Mutating a nanobody against a KEOPS Pcc1-like subunit

The target is the KEOPS complex Pcc1-like subunit from unclassified Candidatus Nanohaloarchaea.

Target sequence: MKSEVKIETRQPESLKQILDQSLETSGPVKHRLTQNKESVTVNTETETLGQLRGCTDTVFRLATLSKKILER

Starting nanobody, numbered sequentially along the chain: EVQLLESGGGEVQPGGSLRLSCAASGFTVSEYPMSWYRQAPGKQREWVSVILPNGGTVYAESVKGRFTISRDNAKNTLYLQMSSLRAEDTAVYYCVRFGYDEDSPPGSVIEYWGQGTLVTVKP

A model of the two together, with the target as the first chain:
Amino acid sequence: MKSEVKIETRQPESLKQILDQSLETSGPVKHRLTQNKESVTVNTETETLGQLRGCTDTVFRLATLSKKILER
Amino acid sequence: EVQLLESGGGEVQPGGSLRLSCAASGFTVSEYPMSWYRQAPGKQREWVSVILPNGGTVYAESVKGRFTISRDNAKNTLYLQMSSLRAEDTAVYYCVRFGYDEDSPPGSVIEYWGQGTLVTVKP
Repeated sequence: MKSEVKIETRQPESLKQILDQSLETSGPVKHRLTQNKESVTVNTETETLGQLRGCTDTVFRLATLSKKILER
Repeated sequence: EVQLLESGGGEVQPGGSLRLSCAASGFTVSEYPMSWYRQAPGKQREWVSVILPNGGTVYAESVKGRFTISRDNAKNTLYLQMSSLRAEDTAVYYCVRFGYDEDSPPGSVIEYWGQGTLVTVKP
């Protein structure tokens, strides 16, 4: 099961570092972060749809928090 | 009541060092993302660094390699060790706690700010 979340930012390097350290990648849950010029993309892979929903919600929560920190 | 009290600011020569402290009360510093910001006279506020609950640290490019964010959980205090200071580091430095407010709509991030401490790097 897969999701892709693109997060627009003026500080993609810092955002990726915050998310890399905040997101857990263990067991059946895998996150892959790709830095672009004005964004960070989070690709999430899980075994079940329920896991994907929960992990993707965590990505949204952490992205919201991280953007507030960086863009405050 | 959440309170943040910065200290340790002062005057220093270029190349010098200072350690800023932020004494926290009303919450546990290790449970929240904690940040330093700074604002130079006539400029917009700038994010400096963050320490995450798991201990991970992230720095703005302008301070990377010169500043170190840390915390002492026994003293419930956040620190910013500044070294190789430059004139452009002159600013008021603010300690900030981030978090979610359980009583607000989802996606709302709450911030608590200290009063600030002045760092002046003189030529």

All structures and binding effects described here come from a prediction model, not from laboratory measurements.

The first step is Ser35Asp/Tyr59Leu. Set against the starting design, this variant is predicted to be a far weaker binder. The binder's Ser35 in CDR1 and Tyr59 in CDR2 only graze the target, at Ile69 and Ser14 respectively, yet the variant cannot be placed reliably. A charged aspartate beside hydrophobic Ile69 may be the problem, though losing the tyrosine could also matter. The starting design remains the running best.

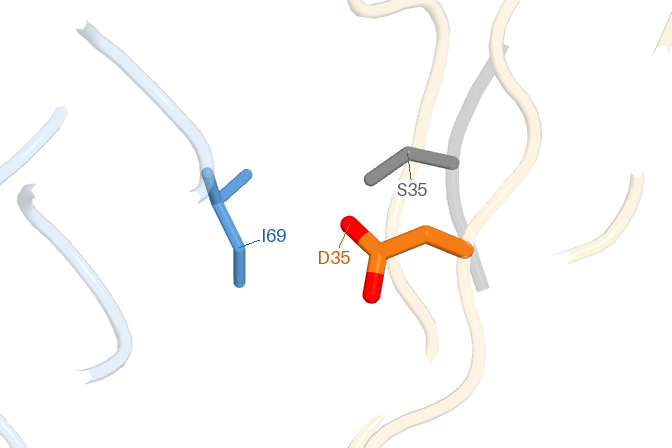
Ser35Asp beside target Ile69, with the old side chain in gray, the new one in orange and the target in blue. Throughout, dashed lines are the polar contacts of just the one model drawn; some don't hold up in repeat predictions, and the text doesn't count them.

Step two tries Tyr100Asn in CDR3. Versus the running best, this variant is probably about as good a binder. The tyrosine lies against target Arg61 and Leu65 and hydrogen bonds to the Arg61 backbone, whereas asparagine holds no lasting contact. Binder Leu52 and Val58 also lose touch with target Ile18 and Ser14, respectively. These losses leave the even result unexplained, and the mutation is not kept.

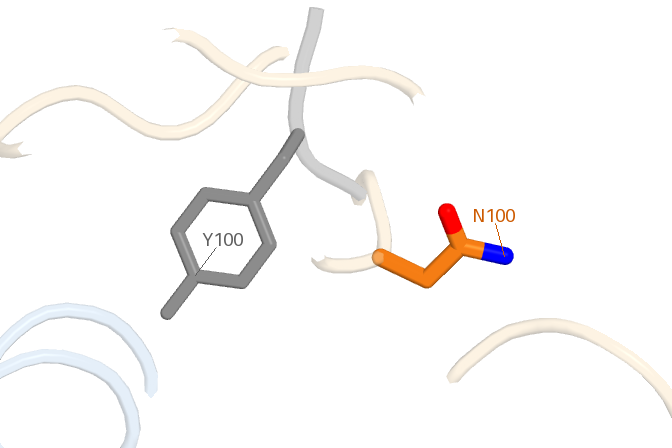
Tyr100Asn, with the old binder laid onto the new pose and no target residue near enough to draw.

Step three is Val58Leu/Tyr100Trp, for which the computed result is weaker binding. In CDR2, leucine meets the same target residues as valine: Ser14, Gln17 and Ile18. Tryptophan still covers target Arg61 and Leu65 but lacks the tyrosine's hydrogen bond. The backbone of binder Thr57 loses its hydrogen bond to target Gln21, and binder Trp47 and Val50 part from target Ser14 and Ile18. Extra bulk at either site may nudge the binder out of place.

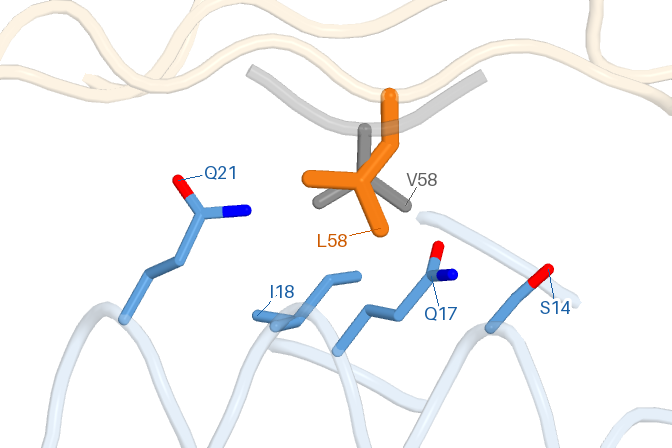
Val58Leu among target Ser14, Gln17, Ile18 and Gln21.

Step four brings Phe98Leu/Gly99Thr in CDR3. Set against the running best, the variant is modelled as a stronger binder. Phe98 rests on target Leu65 and Ile69, while leucine rests on Lys68 and Ile69. Binder position 99 only brushes target Leu65 before and after, and contact with target Thr64 passes from binder Val109 to Tyr100. Leucine may fit this helix better than a flat ring, or threonine may steady a loop that glycine leaves flexible. Both mutations go into the new running best.

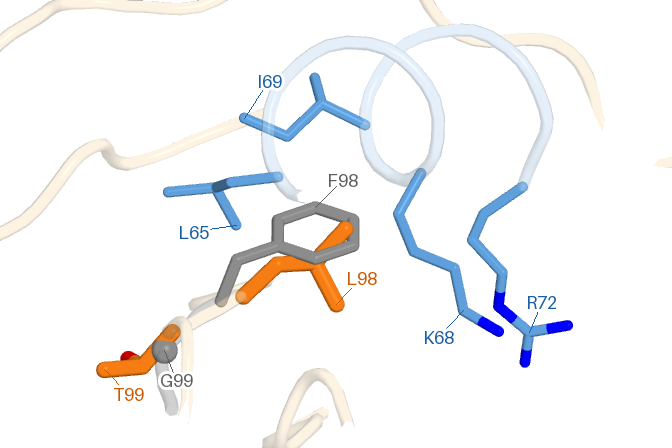
Phe98Leu/Gly99Thr with target Leu65, Lys68, Ile69 and Arg72.

Step five applies Tyr100Asn to this new background. Versus the running best, the variant is probably a much weaker binder. Tyr100 here leans on target Arg61 and Thr64, and with asparagine no dependable complex emerges. Since the same mutation is neutral in step two, the altered loop seems to rely more on the aromatic ring. Tolerance seen in one background need not transfer to another.

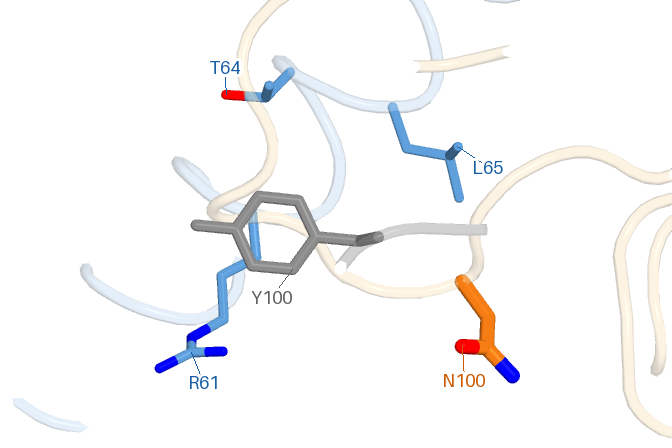
Tyr100Asn laid onto the earlier design's pose, near target Arg61, Thr64 and Leu65.

Step six is Tyr100Trp alone, and the computed binding is weaker. Tryptophan keeps the contacts with target Arg61 and Thr64 and adds Leu65, while binder Lys64 gains a salt bridge to target Glu13. However, binder Glu111 loses its salt bridge to target Lys68, and binder Leu52 leaves target Ile18. The larger ring may shift the binder in a way that costs more than it gains, and the tyrosine stays.

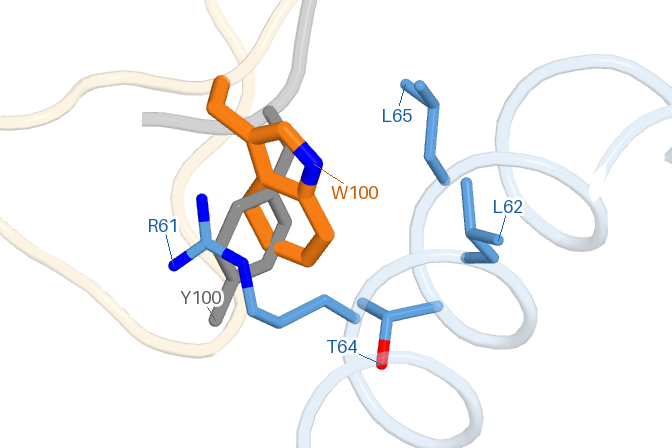
Tyr100Trp with target Arg61, Leu62, Thr64 and Leu65.

In step seven, the Leu98Val/Tyr100Ala variant, set against the running best, is expected to be a far weaker binder. Valine retains target Ile69 but not Lys68, and alanine touches target Leu65 in place of Arg61 and Thr64. Binder Leu52 also comes away from target Ile18 and Gln21, and binder Val109 from target Leu65. Shrinking both side chains plausibly leaves CDR3 with too little surface to lay against the helix.

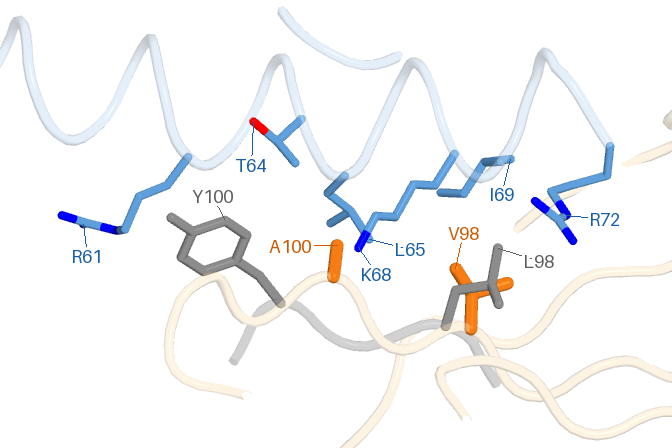
Leu98Val/Tyr100Ala facing target Arg61, Thr64, Leu65, Lys68, Ile69 and Arg72.

Step eight is Val58Asn/Val109Ala. Versus the running best, this is probably the weaker binder by a wide margin. Binder Val58 sits against target Ser14, Gln17 and Ile18, and binder Val109 against target Leu65 and Lys68. The variant has no trustworthy bound arrangement. Making one valine polar and trimming the other likely removes hydrophobic contact at separate parts of the interface, although their shares of the loss are unknown.

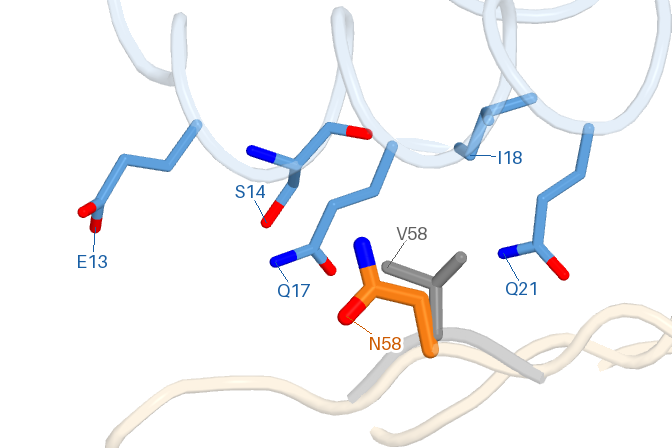
Val58Asn laid onto the earlier design's pose, by target Glu13, Ser14, Gln17, Ile18 and Gln21.

Step nine, Leu98Ile/Tyr100Ser, is computed to give much weaker binding. Isoleucine keeps target Ile69 and loses Lys68, while serine trades target Arg61 and Thr64 for Leu65. Binder Leu52 and Val58 slip off target Ile18 and Ser14, and moving binder Arg45 away from the similarly charged target Arg72 does not compensate. As in step seven, a side chain branched near the backbone at 98 accompanies a small one at 100, so either could be responsible.

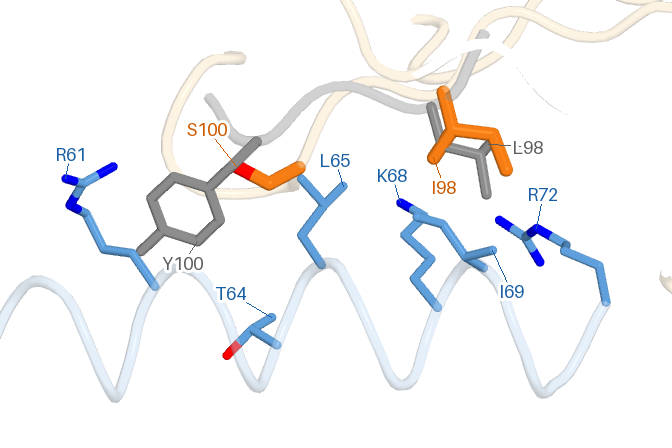
Leu98Ile/Tyr100Ser facing target Arg61, Thr64, Leu65, Lys68, Ile69 and Arg72.

Step ten tests Val58Gln/Tyr100Met. Set against the running best, it is predicted to be a far weaker binder. It replaces the valine on target Ser14, Gln17 and Ile18 with a longer, polar chain, and the ring on target Arg61 and Thr64 with a flexible one. Either could loosen the fit, but the variant's placement is too uncertain to read new contacts from.

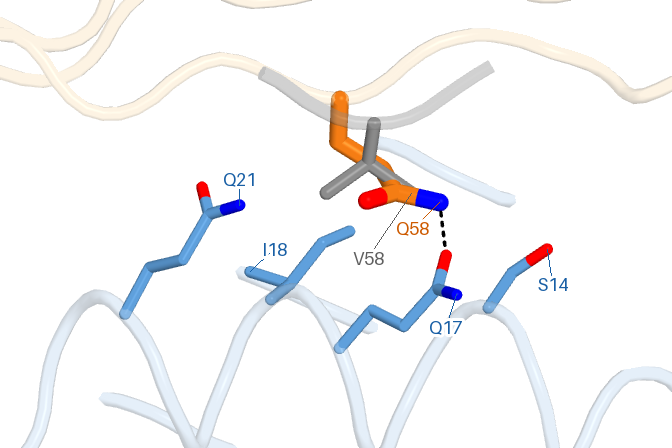
Val58Gln with target Ser14, Gln17, Ile18 and Gln21.

Step eleven is Leu98Met. Versus the running best, this variant is probably the stronger binder. Methionine preserves leucine's contacts with target Lys68 and Ile69 and extends to Arg72. Lysine and arginine carry hydrocarbon stems beneath their charged tips, and a long, unbranched hydrophobic side chain may settle along them more easily. Here the gain belongs to a single mutation, and Met98 joins Thr99 in the running best.

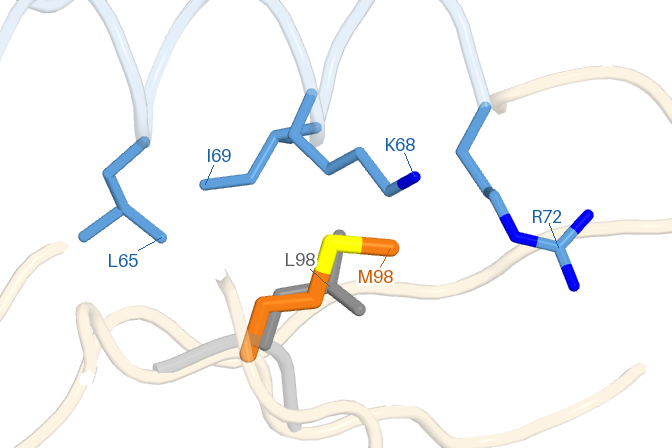
Leu98Met with target Leu65, Lys68, Ile69 and Arg72.

For step twelve, Val109Ile/Glu111Arg in CDR3, the computed binding is far weaker. Isoleucine adds target Thr64 to valine's contacts with Leu65 and Lys68. Binder Glu111 forms salt bridges with target Lys68 and Arg72, and arginine gives these up while bringing a positive charge close to Lys68. It does hydrogen bond to the backbone of target Glu71 and Arg72, and other contacts reshuffle, with binder Gln44 replacing Tyr37 against the latter. The charge reversal is the likelier cause, though it is not tested alone.

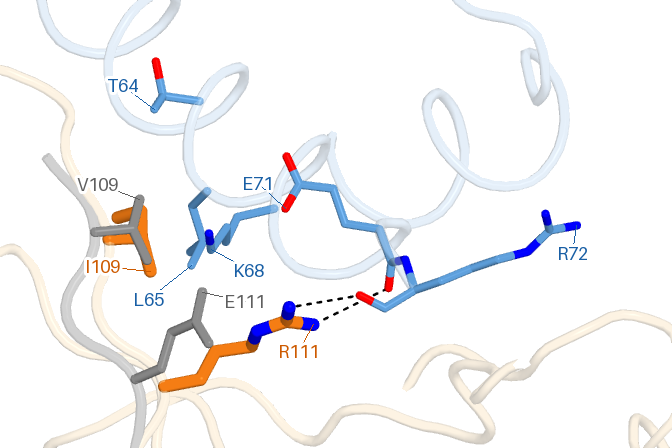
Val109Ile/Glu111Arg with target Thr64, Leu65, Lys68, Glu71 and Arg72.

In step thirteen, the Ser35His/Val58Gln variant is modelled as a much weaker binder than the running best. Histidine replaces a small residue that skims target Ile69, glutamine replaces the valine on target Ser14, Gln17 and Ile18, and no convincing binding mode results. Larger polar groups may be unwelcome beside these isoleucines. Every polar replacement of binder Val58 so far has ended this way, always in the company of another mutation.

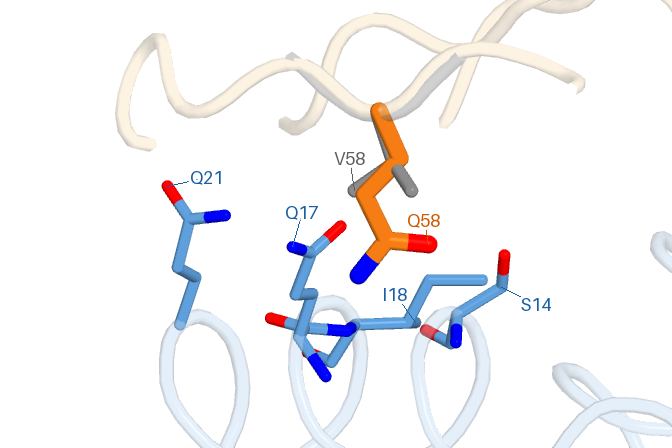
Val58Gln laid onto the earlier design's pose, near target Ser14, Gln17, Ile18 and Gln21.

Step fourteen pairs the CDR3 mutations Thr99Leu/Glu102Trp, and binding is computed to weaken. Leucine, like threonine, makes only glancing contact with target Leu65. Binder Glu102 lies against target Arg61 and forms a salt bridge with it, while tryptophan keeps the contact without the charge pairing. That loss may outweigh the new contacts of binder Pro33 with target Leu65 and binder Val50 with target Ile69, although the leucine could also disturb the loop.

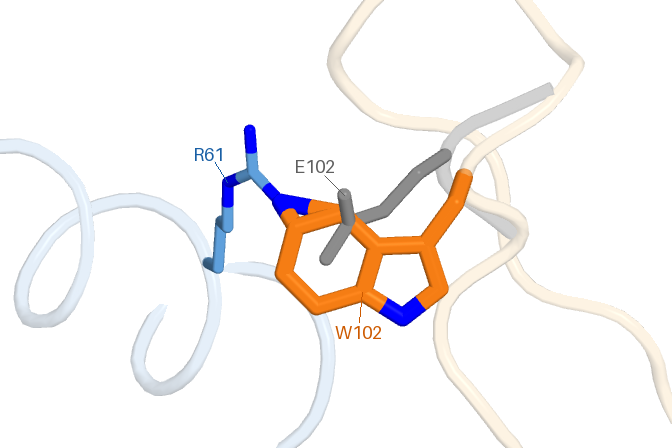
Glu102Trp beside target Arg61.

Step fifteen is Pro33Trp/Met98Phe. Versus the running best, the variant is probably the weaker binder. In CDR1, proline touches only target Ile69, whereas tryptophan spreads over Ile18, Ser22, Leu62, Leu65 and Ile69. Phenylalanine at binder position 98 keeps target Ile69 but surrenders Lys68 and Arg72. Binder Leu52 moves from target Ile18 to Ser22, and binder Val58 loses target Ser14. The tryptophan may crowd CDR2, or its added contacts may simply fail to repay the loss of methionine.

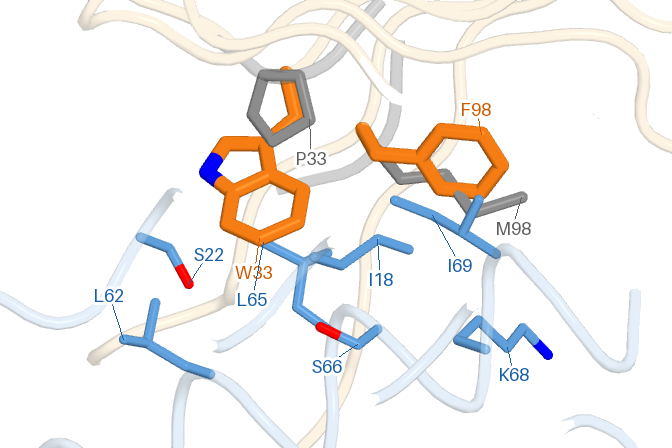
Pro33Trp/Met98Phe with target residues including Ile18, Ser22, Leu62, Leu65, Lys68 and Ile69.

Step sixteen makes Pro33Phe/Ser35Val in CDR1. Set against the running best, this variant is predicted to be a stronger binder. Phenylalanine reaches target Leu62 and Leu65 as well as Ile69, and valine turns serine's faint touch on Ile69 into real packing. In the framework, Tyr37 gains contact with target Ile69 and a hydrogen bond to Arg72, and binder Trp47 gains a hydrogen bond to target Gln11. Binder Arg45 no longer sits near target Arg72, though binder Met98 also leaves that residue and binder Tyr100 leaves target Thr64. Fuller coverage of the hydrophobic patch is a plausible explanation, and the mutations are kept as a pair.

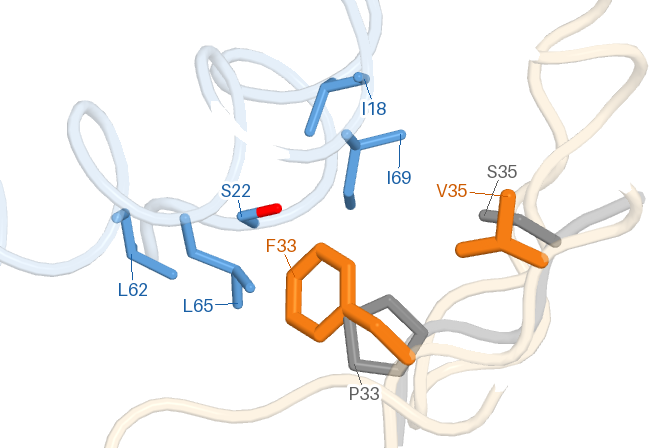
Pro33Phe/Ser35Val with target Ile18, Ser22, Leu62, Leu65 and Ile69.

The best design overall carries Pro33Phe/Ser35Val/Phe98Met/Gly99Thr. It is predicted to bind far better than the starting nanobody, with a confidently modelled interface.

Final sequence: EVQLLESGGGEVQPGGSLRLSCAASGFTVSEYFMVWYRQAPGKQREWVSVILPNGGTVYAESVKGRFTISRDNAKNTLYLQMSSLRAEDTAVYYCVRMTYDEDSPPGSVIEYWGQGTLVTVKP

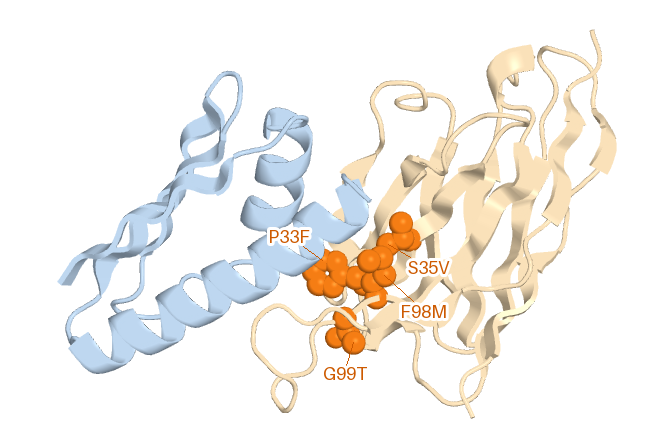
The final complex, with the target in pale blue, the binder in pale orange and the side chains that differ from the start as orange spheres.

For this target, the predictions favor hydrophobic cover over its Leu62, Leu65 and Ile69. The binder supplies this with phenylalanine at 33 together with valine at 35, a flexible methionine at 98 and valine at 109. Tyrosine is preferred at binder position 100, beside target Arg61, at least once positions 98 and 99 have changed. On the target helix bearing Ser14, Ile18 and Gln21, the favored designs retain binder Val50, Leu52 and a compact, nonpolar Val58. Binder Tyr37, Trp47 and Asn54 add hydrogen bonds, and an acidic residue at binder position 111 pairs with target Lys68 and Arg72.

The predictions disfavor tryptophan at binder position 100, and asparagine there in the altered loop. On the less certain evidence of paired mutations, they also discourage aspartate or histidine at 35, polar or larger residues at 58, valine or isoleucine at 98 alongside a small residue at 100, and replacing the glutamates at 102 and 111 that face the target's positive charges.